The target was the molybdopterin synthase sulfur carrier subunit from an Alphaproteobacteria bacterium.

Target sequence: MNIHYFAWMREQIGKSVETESPPAHIDNIDDLLDWLTNLSPAHAEALADRTIIGVAVNKEFVEPGAKLEDGDEVALFPPITGG

Starting minibinder sequence: SLLKEQIKYLVKNSEYKDLFEEMEEKVENKLEKKGGEASPEEIAEIVKDVYKEFVKNAESKKERDILETFAAFLYWLYSPFDEEGMKLFEEALQ

Backbone model:
Amino acid sequence: MNIHYFAWMREQIGKSVETESPPAHIDNIDDLLDWLTNLSPAHAEALADRTIIGVAVNKEFVEPGAKLEDGDEVALFPPITGG
Amino acid sequence: SLLKEQIKYLVKNSEYKDLFEEMEEKVENKLEKKGGEASPEEIAEIVKDVYKEFVKNAESKKERDILETFAAFLYWLYSPFDEEGMKLFEEALQ
């Protein structure tokens, strides 16, 4: 699957996109974020506060518990809902 | 489309709602000049040009982060879903 980072996440991690093959049990956004957080200190810092991270899968905005499949395009972006 | 409705819902109470609408209008005007047909590459370039126009006037990092995000949303609205096209768009923003 491809993970696309925007804004401070892209800046902190140092790339706008990365291709990853998480273990098969990683099948939802919450588990993916946990797994990504453990990749490096930069990932951990960038993803530290999930309450301010928006998520889209295959161009559809989703909730953190949403299911994931192999080959999905995941985008992580800043909050756009006021405040 | 569902994507457009989701974006409108997400920005409706945001201080950036008018900003998104202004960017969308400029993208649409540039697409109309191409006769309503544009390749993913042409759409990415149009969105990049609009992004560059707006980012010049951004006064904070928060504004620049929002502009980058809105550019991605606009690319999604006007391009077919395409893994390769998304990658090209992100490279163009850098």

All structures and binding effects described here were computed rather than measured, and may be mistaken.

## Design 1: L3F and F73M

In the starting binder, Leu3 of helix 1 lay against target Lys59 and Phe61, and Phe73 of helix 4 against target Phe61, Phe77 and Ile80. In the L3F/F73M mutant, predicted binding was greatly enhanced, and both mutations were carried forward. Phe3 retained the same partners, whereas Met73 kept only Phe77. An aromatic ring beside target Phe61 may have packed better, or the flexible methionine may have eased crowding, but their contributions were not separated.

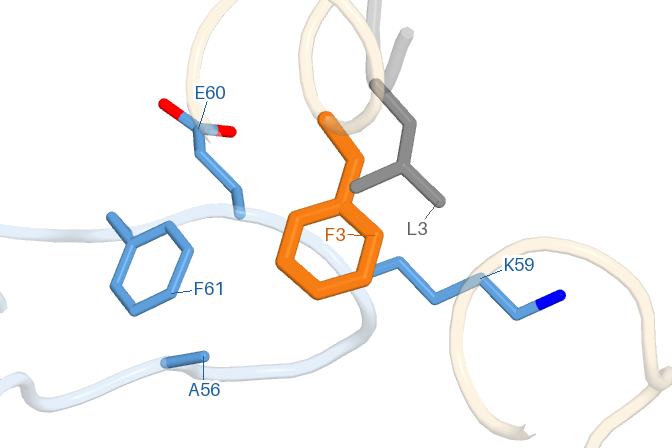
L3F beside target Ala56, Lys59, Glu60 and Phe61, with the old side chain in gray, the new one in orange and target residues in blue. Only one of the repeated predictions is pictured each time, with dashes for its possible hydrogen bonds; some don't hold up in repeat predictions, and the text doesn't count them.

## Design 2: E15R, I66V, A72V and F81T

In the binder's loops, Glu15 contacted target Thr81 and Gly82, and Phe81 contacted target Asn58, Lys59 and Glu73. On helix 4, Ile66 met target Ile80 and Ala72 met target Phe6. Grafting the four mutations onto the best design so far sharply loosened its predicted grip, and they were discarded. Val72 additionally reached target Phe77, but Arg15 and binder Thr81 held no lasting contacts, and the binder shifted. Losing both loop attachments may have contributed.

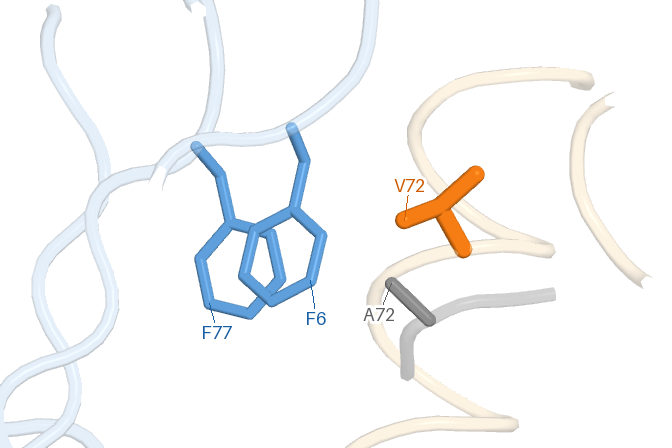
A72V beside target Phe6 and Phe77.

## Design 3: E15R

E15R alone replaced the glutamate that touched target Thr81 and hydrogen-bonded to the backbone of target Gly82. This variant showed a large loss in predicted affinity and was dropped. Arg15 found no stable partner, suggesting that, in this background, it could not replace the acidic side chain's hold on the target's C-terminal tail.

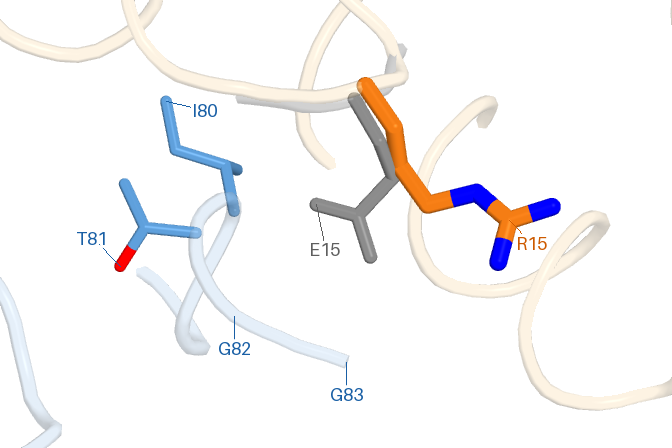
E15R near target Ile80, Thr81, Gly82 and Gly83.

## Design 4: E68V and L93A

Glu68 of helix 4 formed a salt bridge with target Arg10 and a hydrogen bond to the backbone of target Ala7, while Leu93 of helix 5 grazed the same arginine. What E68V and L93A did to predicted binding was reduce it severely, and neither was kept. The binder could no longer be placed reliably. Valine can make neither of the glutamate's polar interactions, a plausible but unisolated cause.

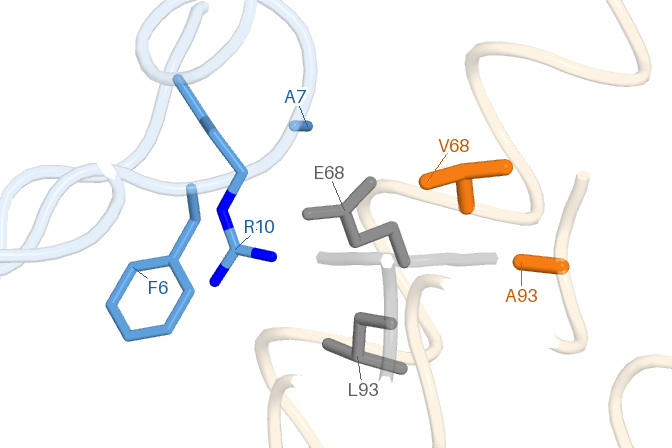
E68V and L93A with target Phe6, Ala7 and Arg10.

## Design 5: K61F and M73W

On helix 4, Lys61 formed a salt bridge with target Glu11, and Met73 rested on target Phe77. The prediction for K61F with M73W was far worse, and the pair was rejected. No dependable binding arrangement emerged. The lost charge pair, the bulk of tryptophan or both could have been responsible.

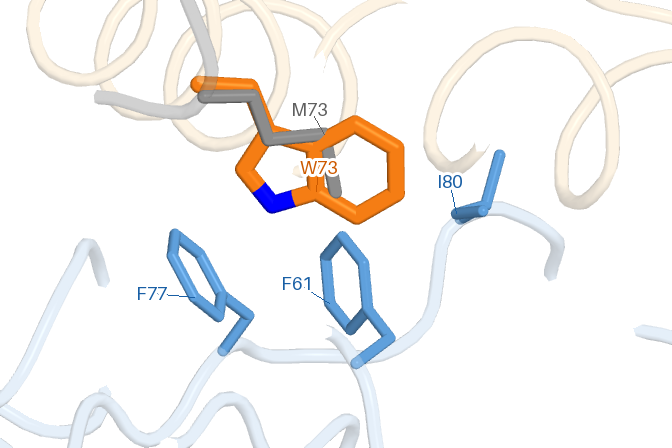
M73W with target Phe61, Phe77 and Ile80.

## Design 6: L10Q

Leu10 of helix 1 lay against target Phe61. In the L10Q mutant, predicted binding was greatly diminished, so leucine stayed. Gln10 touched target Ile80 instead, and binder Glu15 lost its hydrogen bond to target Gly82. In this setting, the polar amide probably compensated poorly for the lost hydrophobic contact.

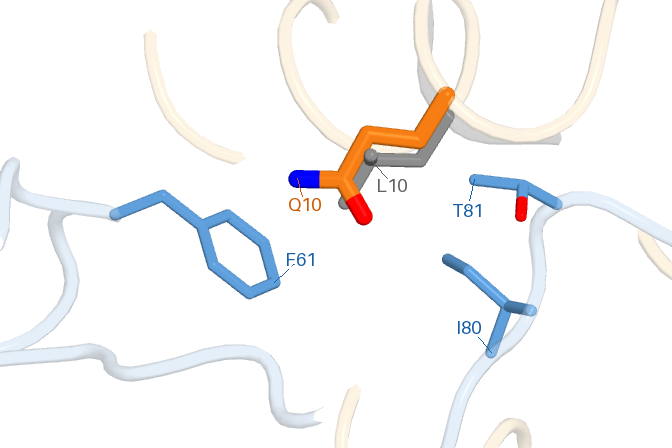
L10Q beside target Phe61, Ile80 and Thr81.

## Design 7: Q6W, I66S, E68Y and F81H

Gln6 of helix 1 hydrogen-bonded to the backbone of target Phe61. Binder Ile66 met target Ile80, Glu68 paired with target Arg10, and Phe81 covered target Asn58, Lys59 and Glu73. Introducing the four mutations greatly weakened the predicted grip, and none was retained. With no trustworthy model of the complex, the loss could not be traced to any one position.

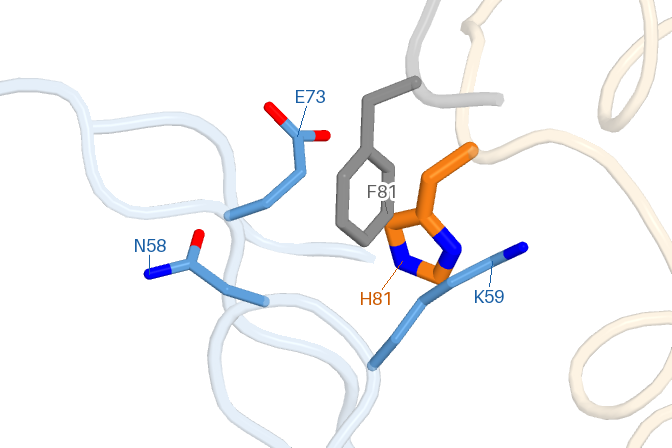
F81H with target Asn58, Lys59 and Glu73.

## Design 8: E37N

Glu37, in a binder loop, had no persistent contact with the target. Variant E37N showed a gain in predicted affinity and became the best design so far. Asn37 made no such contact either, although the backbone of binder Leu77 gained a hydrogen bond to target Lys59 and binder Leu93 reached target Phe6. The effect was presumably indirect, since contacts at the mutated site did not explain it.

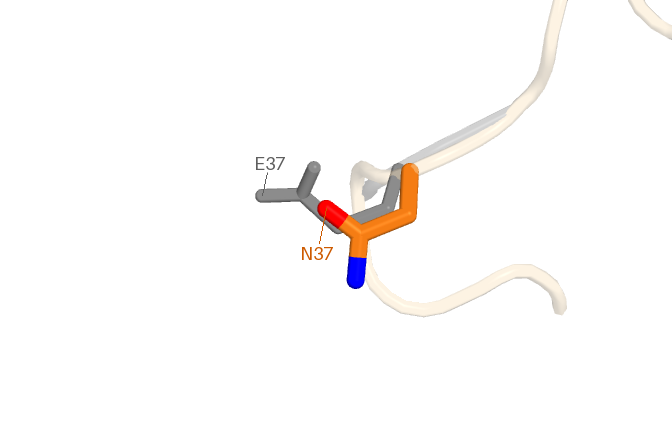
E37N, with no target residue near enough to be drawn.

## Design 9: Q94R

The binder's terminal Gln94 rested against target Arg10. The effect of Q94R on predicted binding was to reduce it sharply, and it was set aside. Arg94 stayed clear of the target, and both contacts gained with E37N disappeared. Repulsion between the two arginines was a likely reason.

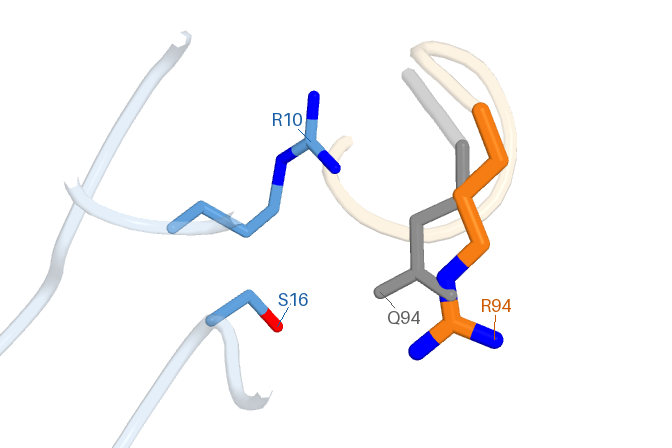
Q94R near target Arg10 and Ser16.

## Design 10: L77Q and S79W

Leu77 of helix 4 and Ser79 of the following loop both hydrogen-bonded to target Lys59 through their backbones. For L77Q with S79W, the prediction was essentially no difference, and the pair was not adopted. Both bonds survived, and Trp79 added a contact with target Glu73. These positions probably tolerated change because their bonds did not require a particular side chain.

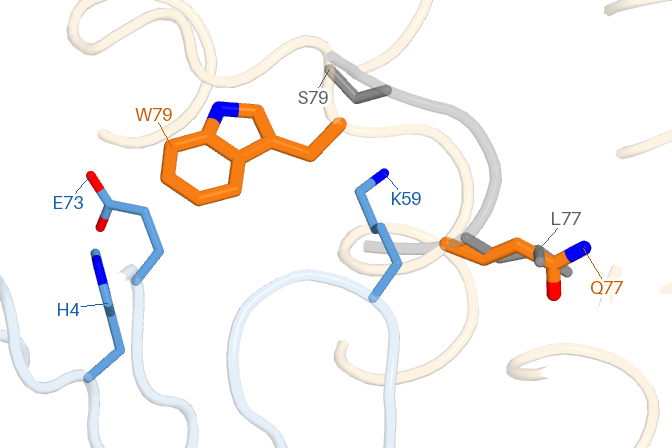
S79W and L77Q with target His4, Lys59 and Glu73.

## Design 11: Q6V, W76F, P80R and F81Y

Trp76 of helix 4 lay across target His4, Asn58, Glu73, Val74 and Ala75. Nearby, binder Pro80 grazed target Lys59 and Phe81 lay against it, while binder Gln6 bonded to target Phe61. In the quadruple mutant, predicted binding was severely diminished, and it was abandoned. No reliable complex was obtained. A smaller ring at position 76 may have covered the target's strands inadequately, although the other mutations could also have mattered.

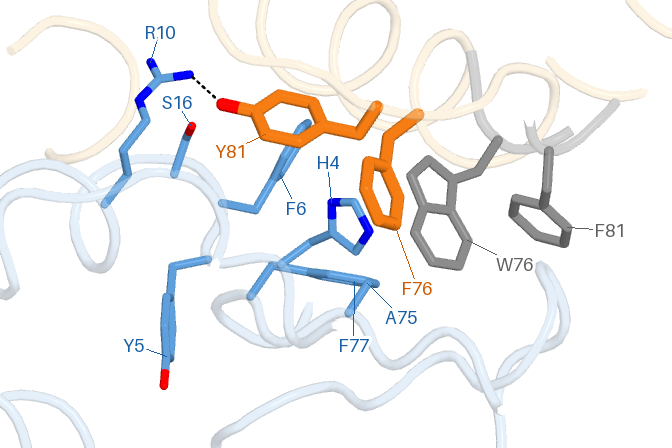
W76F and F81Y with target residues including His4, Phe6, Ala75 and Phe77.

## Design 12: I66R, L77S, E90A and L93F

Binder Ile66 and Leu77 contacted target Ile80 and Lys59, respectively. On helix 5, Glu90 hydrogen-bonded to target His4 and Leu93 met target Phe6. Grafting in these mutations markedly loosened the predicted grip, and all were discarded. Ser77 lost its contact, and the other three new residues only brushed the target. The loss probably reflected several weakened attachments.

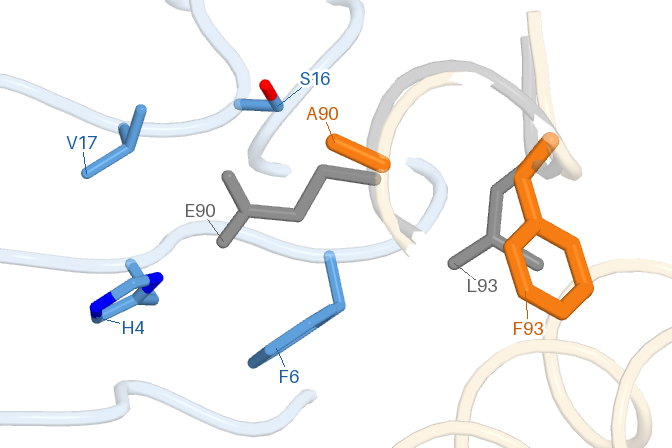
E90A and L93F with target His4, Phe6, Ser16 and Val17.

## Design 13: Q6W, T69I, W76H and F89V

Binder Gln6 met target Phe61, and Trp76 covered the target's strands. Thr69 of helix 4 sat against target Phe77, Pro78 and Ile80, while Phe89 of helix 5 skimmed target Phe6. The variant showed a large loss in predicted affinity and was rejected. Its position on the target was uncertain, leaving the smaller, more polar His76 as only one possible cause.

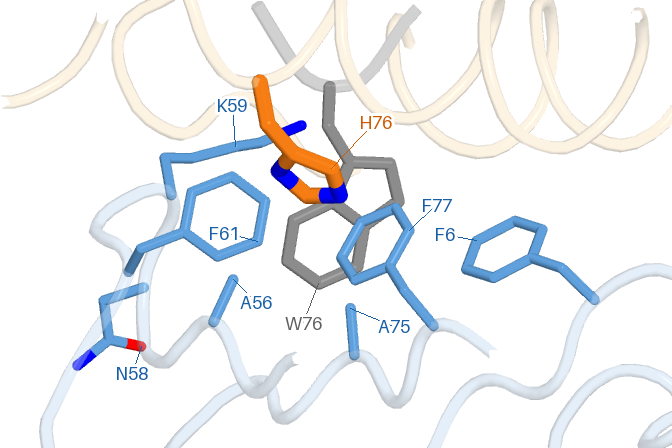
W76H with target residues including Phe6, Asn58, Lys59, Ala75 and Phe77.

## Design 14: V11I, E15R, E24F and K62Q

Val11 of helix 1 touched target Ile80, while binder Glu15 and Lys62 (helix 4) hydrogen-bonded to the backbone of target Gly82. Glu24 of helix 2 had no regular target partner. What these mutations did to predicted binding was improve it, and all four were carried forward.

Ile11, Arg15 and Gln62 only grazed the target's tail, and Phe24 remained out of contact. However, binder Leu10 gained target Ile80, and binder Ser14 bonded to the backbone of target Thr81. This rearrangement may explain why E15R, unfavorable alone, was accommodated here.

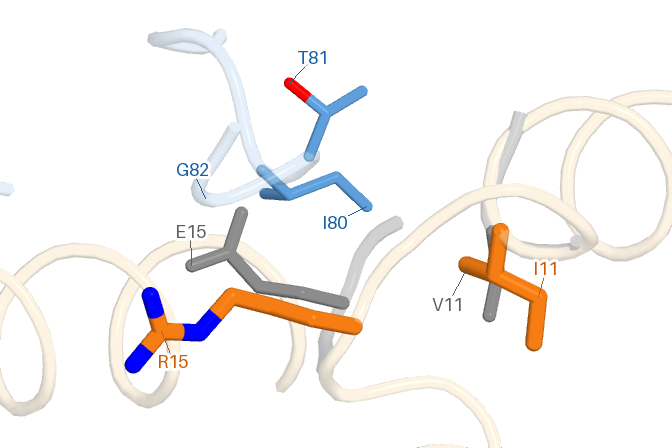
E15R and V11I beside target Ile80, Thr81 and Gly82.

## Design 15: W76I

Binder Trp76 now spanned target His4, Phe6, Glu73, Ala75 and Phe77 and hydrogen-bonded to the backbone of target Asn58. The computed verdict on W76I was far worse, and tryptophan was retained. Ile76 reached only target Lys59 and Phe77. Isoleucine has neither the indole's broad face nor its hydrogen-bond donor, which probably accounted for the loss.

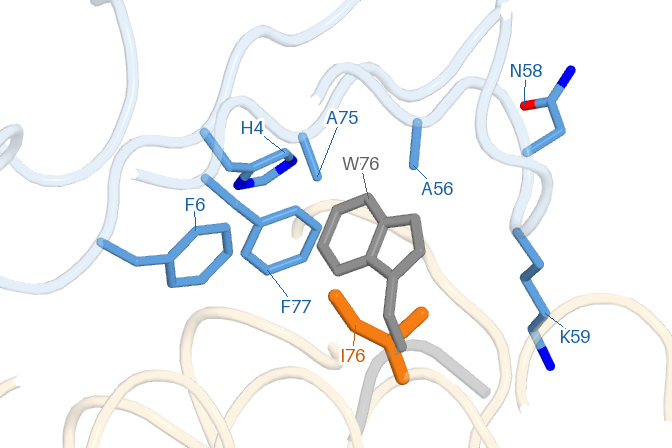
W76I with target residues including His4, Phe6, Asn58, Lys59 and Phe77.

## Design 16: F3L and F20L

Binder Phe3 covered target Ala56, Lys59, Glu60 and Phe61, and Phe20 of helix 2 touched target Ile80. In the double mutant, predicted binding was diminished, and the pair was not kept. Leu20 still met Ile80, but Leu3 lost Ala56 and Glu60. This suggested, without isolating it, a benefit from the larger side chain at position 3.

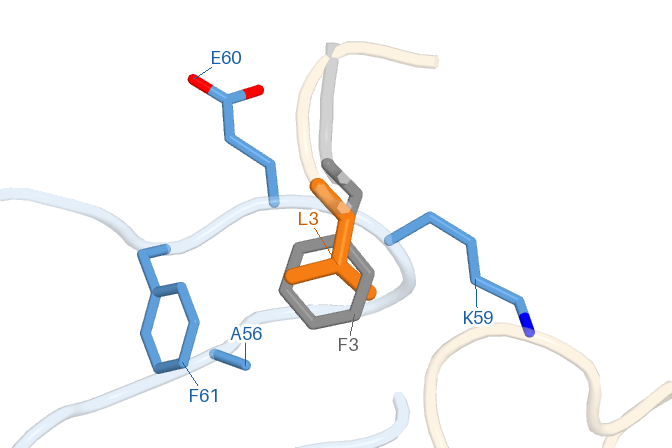
F3L beside target Ala56, Lys59, Glu60 and Phe61.

## Design 17: F3D, Q62L, M73N and F81Q

Binder Phe3 and Phe81 both lay against the target loop around Lys59. Met73 met target Phe61, Phe77 and Ile80, and Gln62 brushed target Gly82. Adding the four mutations to the best design so far drastically loosened its predicted grip, and they were dropped. No binding mode could be assigned with confidence. Making three hydrophobic contact residues polar or charged probably removed too much nonpolar packing.

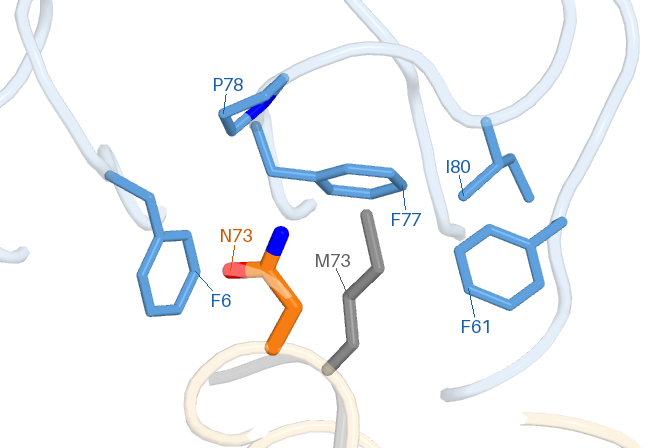
M73N with target Phe6, Phe61, Phe77, Pro78 and Ile80.

## Design 18: L10Q, F20L, I66A and E83K

Binder Leu10, Phe20 and Ile66 all touched target Ile80, with Leu10 also reaching target Phe61. Glu83 of helix 5 had no lasting target contact. The variant showed a gain in predicted affinity and was adopted.

Gln10 and Leu20 still met Ile80, Ala66 scarcely did, and Lys83 remained unengaged. Elsewhere, binder Ile7 gained target Phe61, and the backbones of binder Arg15 and Leu93 bonded to target Thr81 and Arg10, respectively. Ile7 may have made up for the contact whose loss accompanied L10Q alone, but no single mutation could be credited.

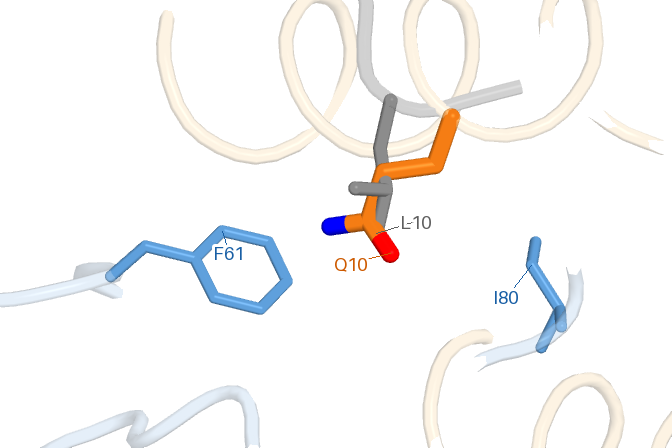
L10Q beside target Phe61 and Ile80.

## The final design and the target's preferences

Design 18 was the best overall, with a confidently modelled interface and far better predicted binding than the start. It carried L3F, L10Q, V11I, E15R, F20L, E24F, E37N, K62Q, I66A, F73M and E83K.

Final sequence: SLFKEQIKYQIKNSRYKDLLEEMFEKVENKLEKKGGNASPEEIAEIVKDVYKEFVKNAESKQERDALETFAAMLYWLYSPFDKEGMKLFEEALQ

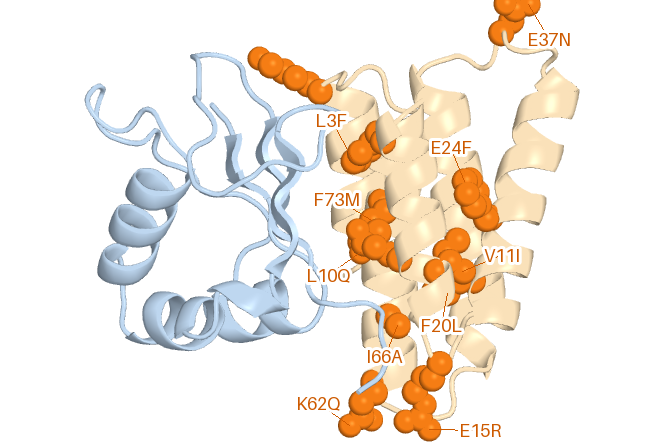
The whole final complex, with the target in pale blue, the binder in pale orange and side chains that differ from the start as orange spheres.

The predictions favored a hydrophobic center built on binder Trp76, whose broad ring covered the target's strands and whose importance was shown by a single mutation. Combined mutations gave less direct support for phenylalanine at binder position 3 against target Phe61, phenylalanine at 81 against target Asn58, Lys59 and Glu73, and a flexible nonpolar methionine at 73 against target Phe77. Around this center, the best design kept binder Lys61 opposite target Glu11, Glu68 opposite target Arg10 and Glu90 opposite target His4, although none was tested alone.

Binder positions 77 and 79 bonded through their backbones and tolerated other side chains. Near the target's tail, the preferences depended on context, since binder Gln10 and Arg15 were unfavorable alone but acceptable alongside other changes. The predictions argued against shrinking Trp76 or placing arginine at position 94 beside target Arg10 and, less directly, against removing the salt bridges or making positions 3, 73 and 81 polar.